Client: My target is a putative short-chain dehydrogenase/reductase from Sordariomycetes: MKKLVGMDITGYAFVTGGGSGIGRACCVAFAKEGARGLVVADINLGNAQETAALAKSAAAHPDFRAEAIQVDVSVEESVKSAVAHAVQYLGRIDYAVHSAGIPGGTFDPIAEASFVDFKHLMDVNVHGTFLVTSHVSAAMTTQELKQASATDPARGATRGAIVNMSSVSSYMAVPKMVQYTTCKHAIVGITKTAGE

My starting nanobody, numbered sequentially, is: QVQLQESGGGLVQSGGSLRLSCAASRNILSFFEMGWYRQAPGNQRELVASIPSFDEPLYVDSVKGRFTISRDIAENTVYLQMNSLNPEDTAVYYCKGTLYRGYREVEYWGKGTQVTVSS

Predicted starting complex, target first:
């Protein structure tokens, strides 16, 4: 992955689904682009810990820190606890990426899908998106304003930005390359829109 | 059935090189991510390097600059080129492939290949 020239990412990131796939790619991209801190949240704590280690290895910011936490995005108390922990560990959340439940590959045909699996998919992708967005938004609204760009103060200030990766995958049958490219564009978009 | 088979381990002197291979029983691009792990005696298995199907390889600090993960799609094989080996690299090396079945992430592991680095 080529470095994104001109990105000014110096804040704190919270990523659900960060233990693998697109979420892991986003975590590493935040570290490479200059984030100061990262919380990697995933249902699989071990995978989140792997991502945190990869992010630390890739980090550009000398004071970069990262922590892994377990979260079940389909369970409200789990999401509430994860967001509270992220705020406590990082001090604030400037960038949030929700990618939990996004498949990185093949969907089963609808004719072969089980209803139990479909209900679980809805719990993770629909309810999880609402829960994460709601609780992260609540945390962000109480934060101090931050300059969106250190090199271009005309971009203004922001309380944070949220990117929901699941809406891209559920919208279309996206090739794996497009999903990773979408992650890169979301990070660039956070930098640009945070000044607007 | 998904099968992963490692090869290329052995005994090597410190400073030497080895190339590990992981042959897959299916198209390696069907995996969302493939990677190499290692387990030294008395330790937990740890990630060494990872290669997503359409993104750049990733490495942990202890091997960065010395190890290279790569793939050959035509051979359905993922490689780990290990240079400047030292005795702390001594471990059983495992290949892992991760893919999705429906909405679930499923992991497949090889049986491992021993790498021993003598001082």
């Amino acid at each position: 992955m080529k470095k994104l020239v001109g990105m000014d990412i110096t804040g704190y990131a919270f990523v659900t689904g960060g233990g693998s796939g697109i979420g892991r790619a986003c975590c590493v991209a935040f570290a490479k682009e200059g984030a100061r801190g990262l919380v990697v949240a995933d249902i699989n704590l071990g995978n989140a810990q792997e991502t945190a280690a990869l992010a630390k290895s890739a980090a550009a910011h000398p004071d970069f820190r990262a922590e892994a936490i377990q979260v079940d995005v389909s369970v409200e108390e789990s999401v509430k606890s994860a967001v509270a922990h992220a705020v406590q560990y990082l001090g604030r959340i400037d960038y949030a990426v929700h990618s939990a439940g996004i498949p990185g590959g093949t969907f089963d045909p609808i004719a072969e899908a089980s209803f139990v699996d479909f209900k679980h998919l809805m719990d993770v992708n629909v309810h999880g998106t609402f829960l994460v967005t709601s609780h992260v938004s609540a945390a962000m609204t109480t934060q101090e304003l931050k300059q969106a760009s250190a090199t271009d103060p005309a971009r203004g200030a922001t309380r944070g930005a949220i990117v929901n990766m699941s809406s891209v995958s559920s919208y279309m049958a996206v090739p794996k390359m497009v999903q990773y490219t979408t992650c890169k564009h979301a990070i660039v978009g956070i930098t640009k829109t945070a000044g607007e | 059935q998904v099968q992963l088979q490692e090869s290329g381990g052995g005994l090597v002197q410190s400073g030497g090189s080895l190339r590990l291979s992981c042959a897959a029983s299916r198209n390696i691009l069907s995996f969302f991510e493939m990677g190499w792990y290692r387990q030294a005696p008395g330790n937990q298995r740890e990630l060494v390097a990872s290669i997503p199907s359409f993104d750049e390889p990733l490495y942990v600090d202890s091997v960065k600059g010395r190890f290279t993960i790569s793939r050959d799609i035509a051979e359905n094989t993922v490689y780990l080129q290990m240079n400047s080996l030292n005795p702390e690299d001594t471990a059983v090396y495992y290949c892992k492939g991760t893919l999705y079945r429906g909405y679930r992430e499923v992991e497949y592991w090889g049986k491992g290949t021993q790498v021993t680095v003598s001082s």

How does it sit?

Consultant: All structures and binding effects here come from computation, not measurement. The nanobody's CDR1 meets target S20, G21, R24 and K176. CDR2 and nearby framework lie along target V28, E50, L54 and S57, while CDR3 reaches the target's P103 loop and D117 helix.

Client: In the binder, F32 packs against target S20, G21, G104 and K176, while D55 and G102 only graze the target. F32Y+D55G+G102R: good idea or bad idea for binding?

Consultant: Bad idea; predicted binding drops, and no reliable pose emerges. Tyrosine's hydroxyl may fit poorly against those glycine-rich loops, though any of the substitutions could be responsible.

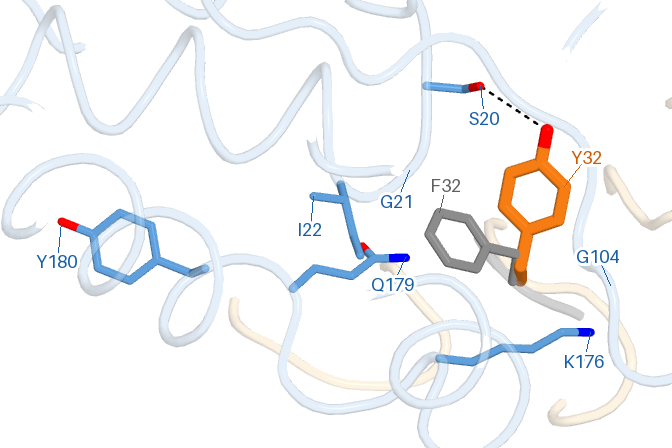
F32Y near target S20, G21, G104 and K176, with the old side chain gray, the new one orange and target residues blue. Each close-up shows one of several predicted models, with close polar atoms joined by dashes; a bond that most other predictions lack is treated as absent in the text.

Client: Binder G102 brushes target D108, and Y103 rests against D117, H120 and L121. Does G102R+Y103F favour binding or disfavour it?

Consultant: The prediction favours it, so both are kept. R102's backbone hydrogen-bonds to target D108, and F103 nestles among I110, A113, D117, F118 and L121. Binder R104 also gains a salt bridge to D117. That largely nonpolar patch probably suits a ring without a hydroxyl.

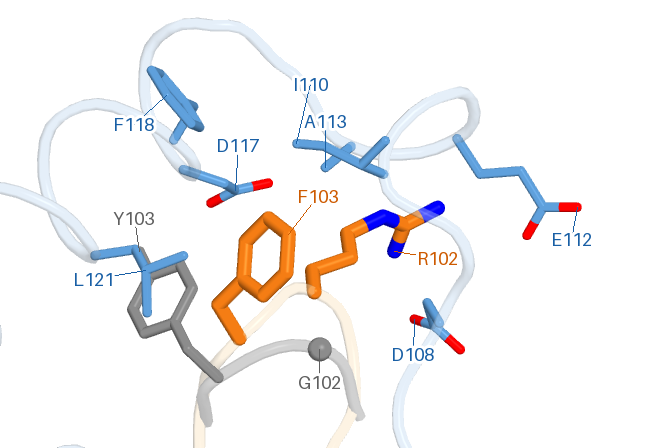
G102R+Y103F with target D108, I110, D117, F118 and L121.

Client: Binder P52 now lacks a steady contact, K96 skims target N47 and E50, and R102 holds D108. Does P52I+K96Q+R102K compromise binding relative to the best design so far?

Consultant: Yes, severely, in the prediction. No dependable pose forms, so the cause is unclear; branched isoleucine might distort CDR2.

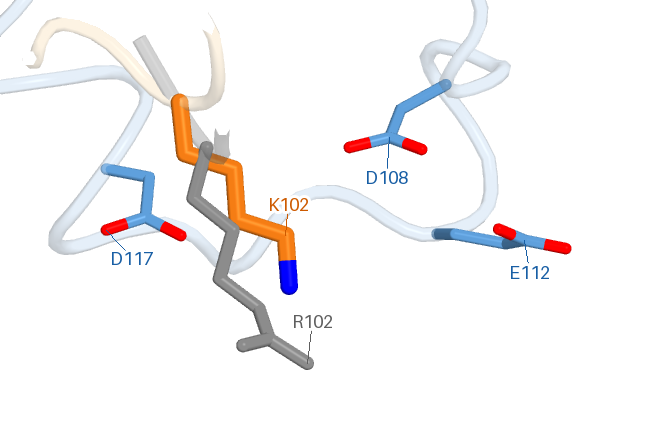
R102K near target D108, E112 and D117.

Client: Binder F54 grazes target M177, E105 hydrogen-bonds to S20, and E107 brushes N44 and N47. Does the F54H+E105A+E107L variant improve binding?

Consultant: No, a predicted regression. H54 hydrogen-bonds to target K176's backbone, but A105 and L107 make no lasting contact. The pose shifts, and binder F32 and E33 lose packing around target S20 and R24. Perhaps the S20 bond helps hold the orientation.

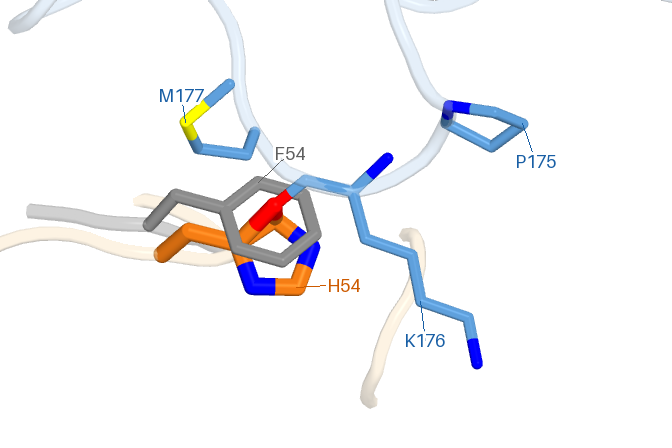
F54H beside target P175, K176 and M177.

Client: Binder F32 covers target S20 and G21, L58 lies against R24, V28 and L54, and R104 pairs with D117. F32L+L58E+R104Y: good idea or bad?

Consultant: Bad; predicted binding falls sharply, with no credible pose. Putting charge against a greasy patch while removing a salt bridge could explain it.

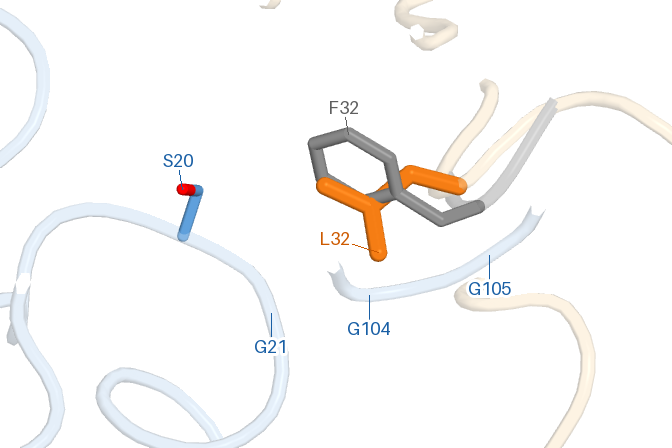
F32L, laid onto the earlier design's pose, near target S20, G21 and G104.

Client: Binder P52 has no steady partner, F54 just reaches target M177, and E107 skims N44 and N47. Does P52M+F54W+E107S favour binding or disfavour it?

Consultant: Favours it, computationally, and all three carry forward. M52 packs against target G21, and W54 spreads across A25, K176, M177, Q179 and Y180. S107 makes no steady contact, and binder D61 loses a hydrogen bond to target S57. The larger side chains plausibly fill empty space.

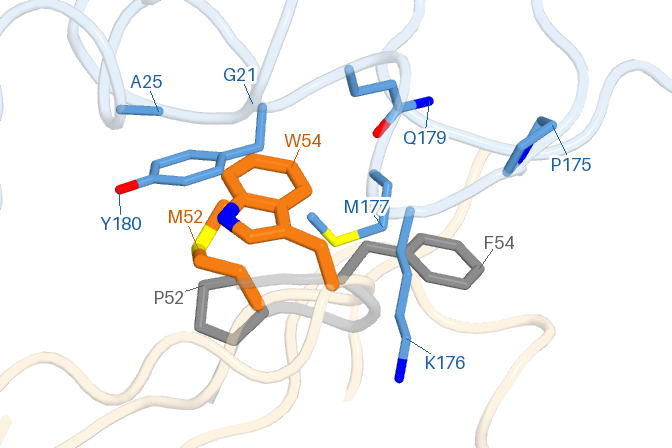
P52M+F54W with target G21, A25, K176, M177 and Y180.

Client: Binder D55, P57 and L99 have no steady target contacts. Does D55G+P57A+L99G compromise binding?

Consultant: No, it's a predicted improvement and becomes the best design so far. The new residues make no steady contacts either, but binder R26 and I28 gain target F107, and F31 gains T106, while F32 leaves G21. Greater flexibility may let the loops settle differently.

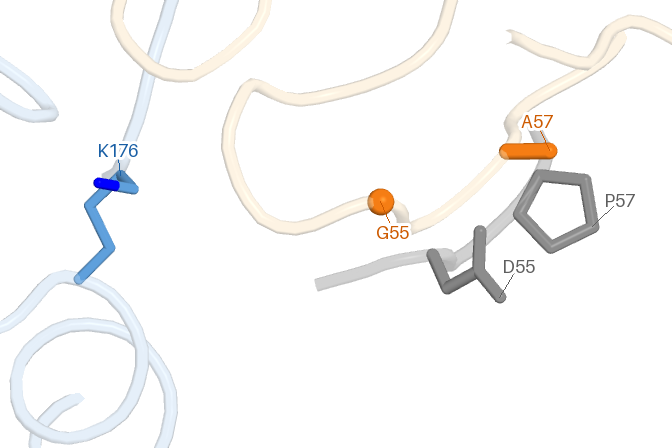
D55G+P57A with target K176.

Client: Binder E33 salt-bridges target R24 and hydrogen-bonds to G21's backbone, Y100 rests on P103, and R102 holds D108. Is E33Y+Y100K+R102E an improvement?

Consultant: No, a large predicted regression, without a trustworthy pose. Target R24 loses its acidic partner, and glutamate near target D108 would probably be repelled.

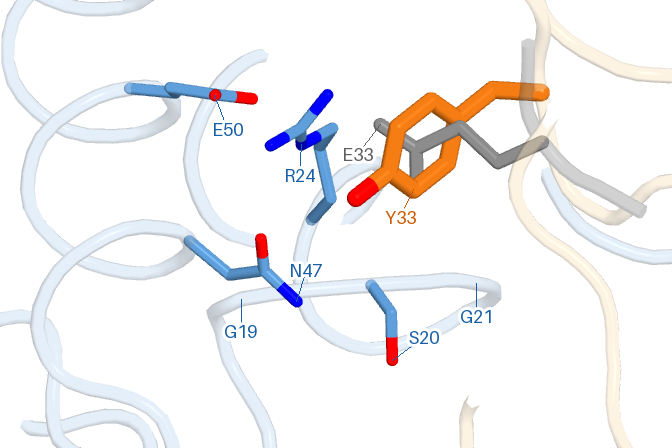
E33Y near target S20, G21, R24 and E50.

Client: Binder S53 brushes target G104 and K176, L58 contacts R24, V28 and L54, and R101 packs against F107 and salt-bridges D108. S53D+L58E+R101F: good or bad?

Consultant: Bad; expected affinity falls steeply, and no convincing pose appears. Again L58E accompanies a lost salt bridge, so their effects cannot be separated.

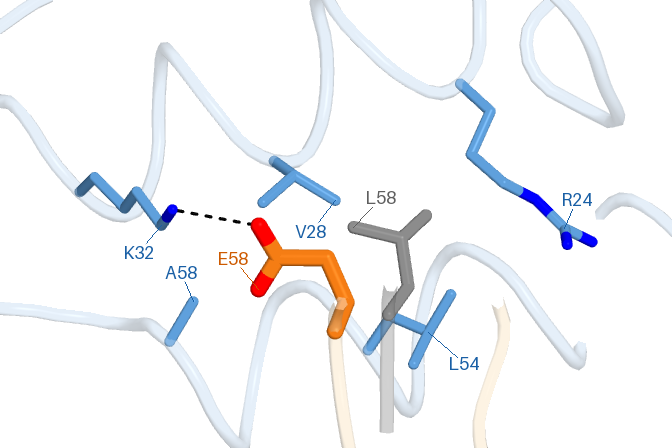
L58E near target R24, V28, K32 and L54.

Client: Binder L58 sits on that same patch, R102 bonds to target D108, and E105 to S20. Does L58W+R102K+E105Y favour binding or disfavour it?

Consultant: The prediction strongly disfavours it. W58 adds target A25, K102 keeps the backbone bond, and Y105 packs against S20 and hydrogen-bonds to target I102's backbone. However, binder R26 and I28 lose target F107, and S30 loses its backbone bond to K176. The bulkier rings may pull CDR1 out of place.

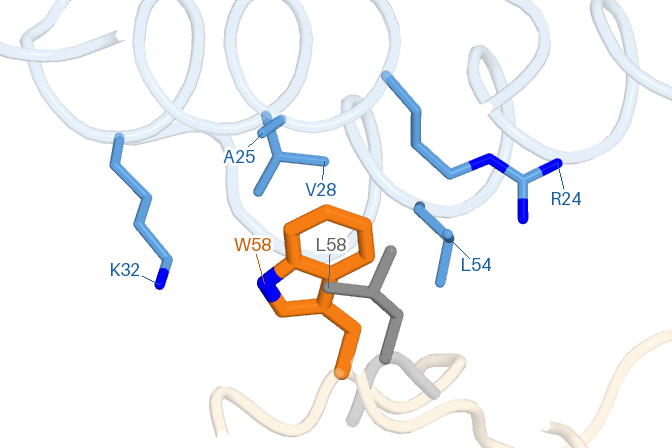
L58W with target R24, A25, V28 and L54.

Client: Binder N27 grazes target F107, Y100 lies on P103, and R102 holds D108. Does N27V+Y100I+R102K compromise binding?

Consultant: Yes, as modelled, it does. I100 contacts target I102 and P103, and K102 retains the D108 bond, but V27 has no steady partner. Binder R26 and F31 lose target F107 and T106 respectively, which may outweigh new CDR3 hydrogen bonds.

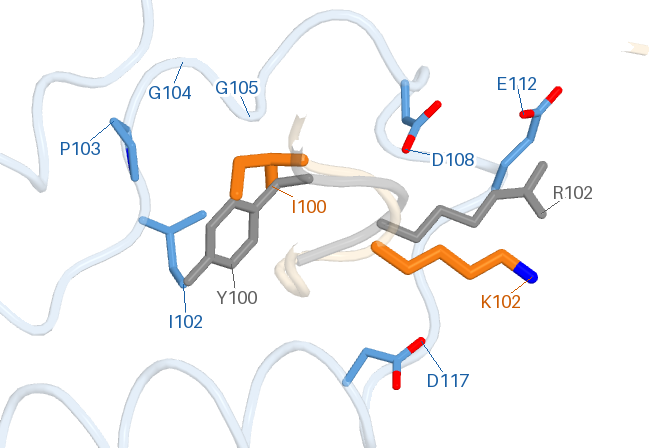
Y100I+R102K with target I102, P103 and D108.

Client: Binder I28 packs against target F107, and E56 salt-bridges K32. Does I28T+E56F improve binding?

Consultant: No, a large predicted regression. T28 still touches target F107, while F56 trades the salt bridge for packing against Y180. That ring contact apparently cannot repay the lost charge pair, the more polar threonine, or both.

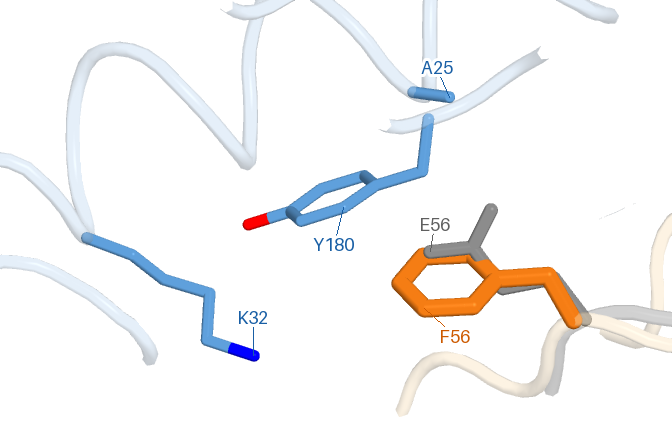
E56F with target A25, K32 and Y180.

Client: Binder S30's backbone bonds to target K176, T98 has no steady contact, and R101 engages F107 and D108. S30D+T98D+R101K: good or bad?

Consultant: Bad; computed binding drops. Neither aspartate finds a partner. K101 touches target D108 but loses the salt bridge and F107, and binder F31 and R102 lose their hold on that loop. Arginine's broad, flat tip may serve both neighbours better.

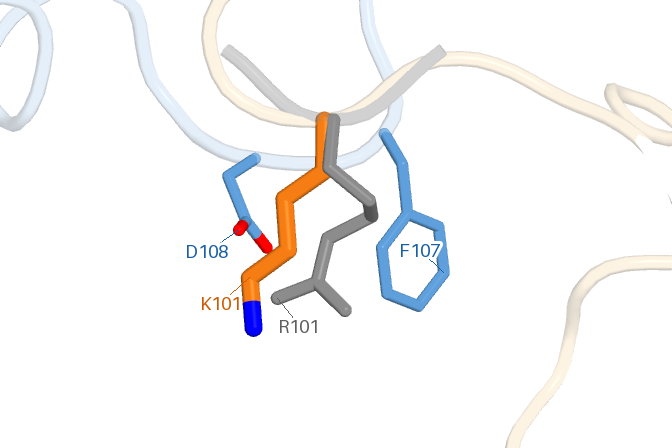
R101K beside target F107 and D108.

Client: Binder M52 lies against target G21 and R24, and E56 pairs with K32. Does M52L+E56L favour binding or disfavour it?

Consultant: Disfavours it, by prediction. Both leucines only skim the target, and binder S30 and E105 lose their bonds to target K176 and S20. Leucine probably lacks methionine's reach, and it cannot replace glutamate's charge.

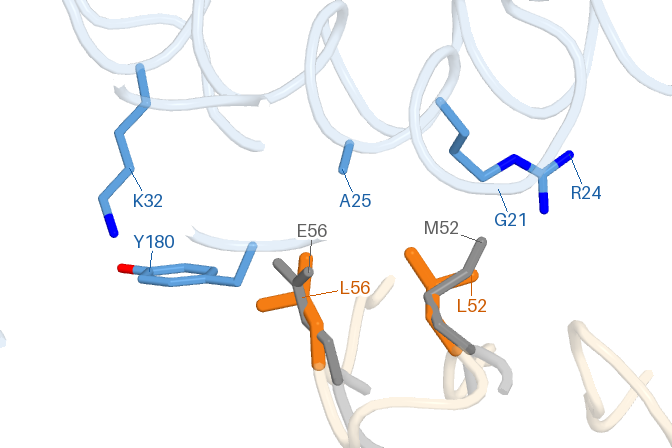
M52L+E56L with target G21, R24, A25 and K32.

Client: Binder R26 packs against target F107, S30 bonds to K176, and S50 grazes R24. Does R26L+S30E+S50Q compromise binding?

Consultant: Yes, heavily, in the prediction. L26 and E30 keep only faint contact. Q50 hydrogen-bonds to target R24, but binder E33 loses its salt bridge there, so glutamine may displace a better partner.

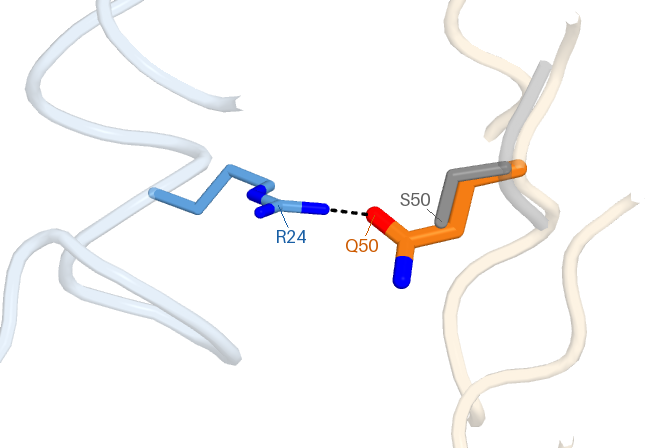
S50Q beside target R24.

Client: Which design is best overall?

Consultant: The one carrying P52M+F54W+D55G+P57A+L99G+G102R+Y103F+E107S. It has a confidently modelled interface and is predicted to bind far better than the start: QVQLQESGGGLVQSGGSLRLSCAASRNILSFFEMGWYRQAPGNQRELVASIMSWGEALYVDSVKGRFTISRDIAENTVYLQMNSLNPEDTAVYYCKGTGYRRFREVSYWGKGTQVTVSS

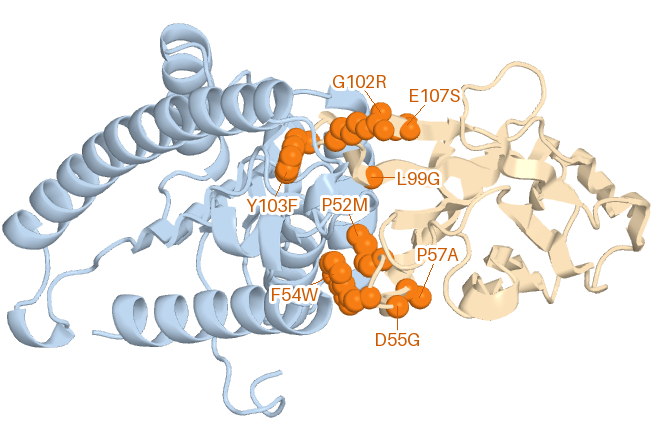
The final complex, target pale blue and binder pale orange, with side chains that differ from the start as orange spheres.

Client: So what does this target want from a binder?

Consultant: The predictions favour nonpolar packing flanked by matched charges, though substitutions came in groups, so individual preferences are inferred. For packing, they favour flexible binder M52 against target G21 and R24, broad W54 between A25, K176 and Y180, moderately sized L58 on V28 and L54, and F103 by F118 and L121. Binder R26, I28, F31 and F32 gather around target F107, while the framework holds target E50 and S57.

For charge, they favour acidic binder E33 and E56 facing target R24 and K32, and arginines at binder 101, 102 and 104 near target D108 and D117. Binder S30 and E105 add hydrogen bonds to target K176 and S20, and small residues at binder 55, 57 and 99 seem to help indirectly.

They disfavour breaking those salt bridges, replacing binder F32, putting charge or bulk at binder 58, and gaining contacts at the cost of CDR1's hold on target F107.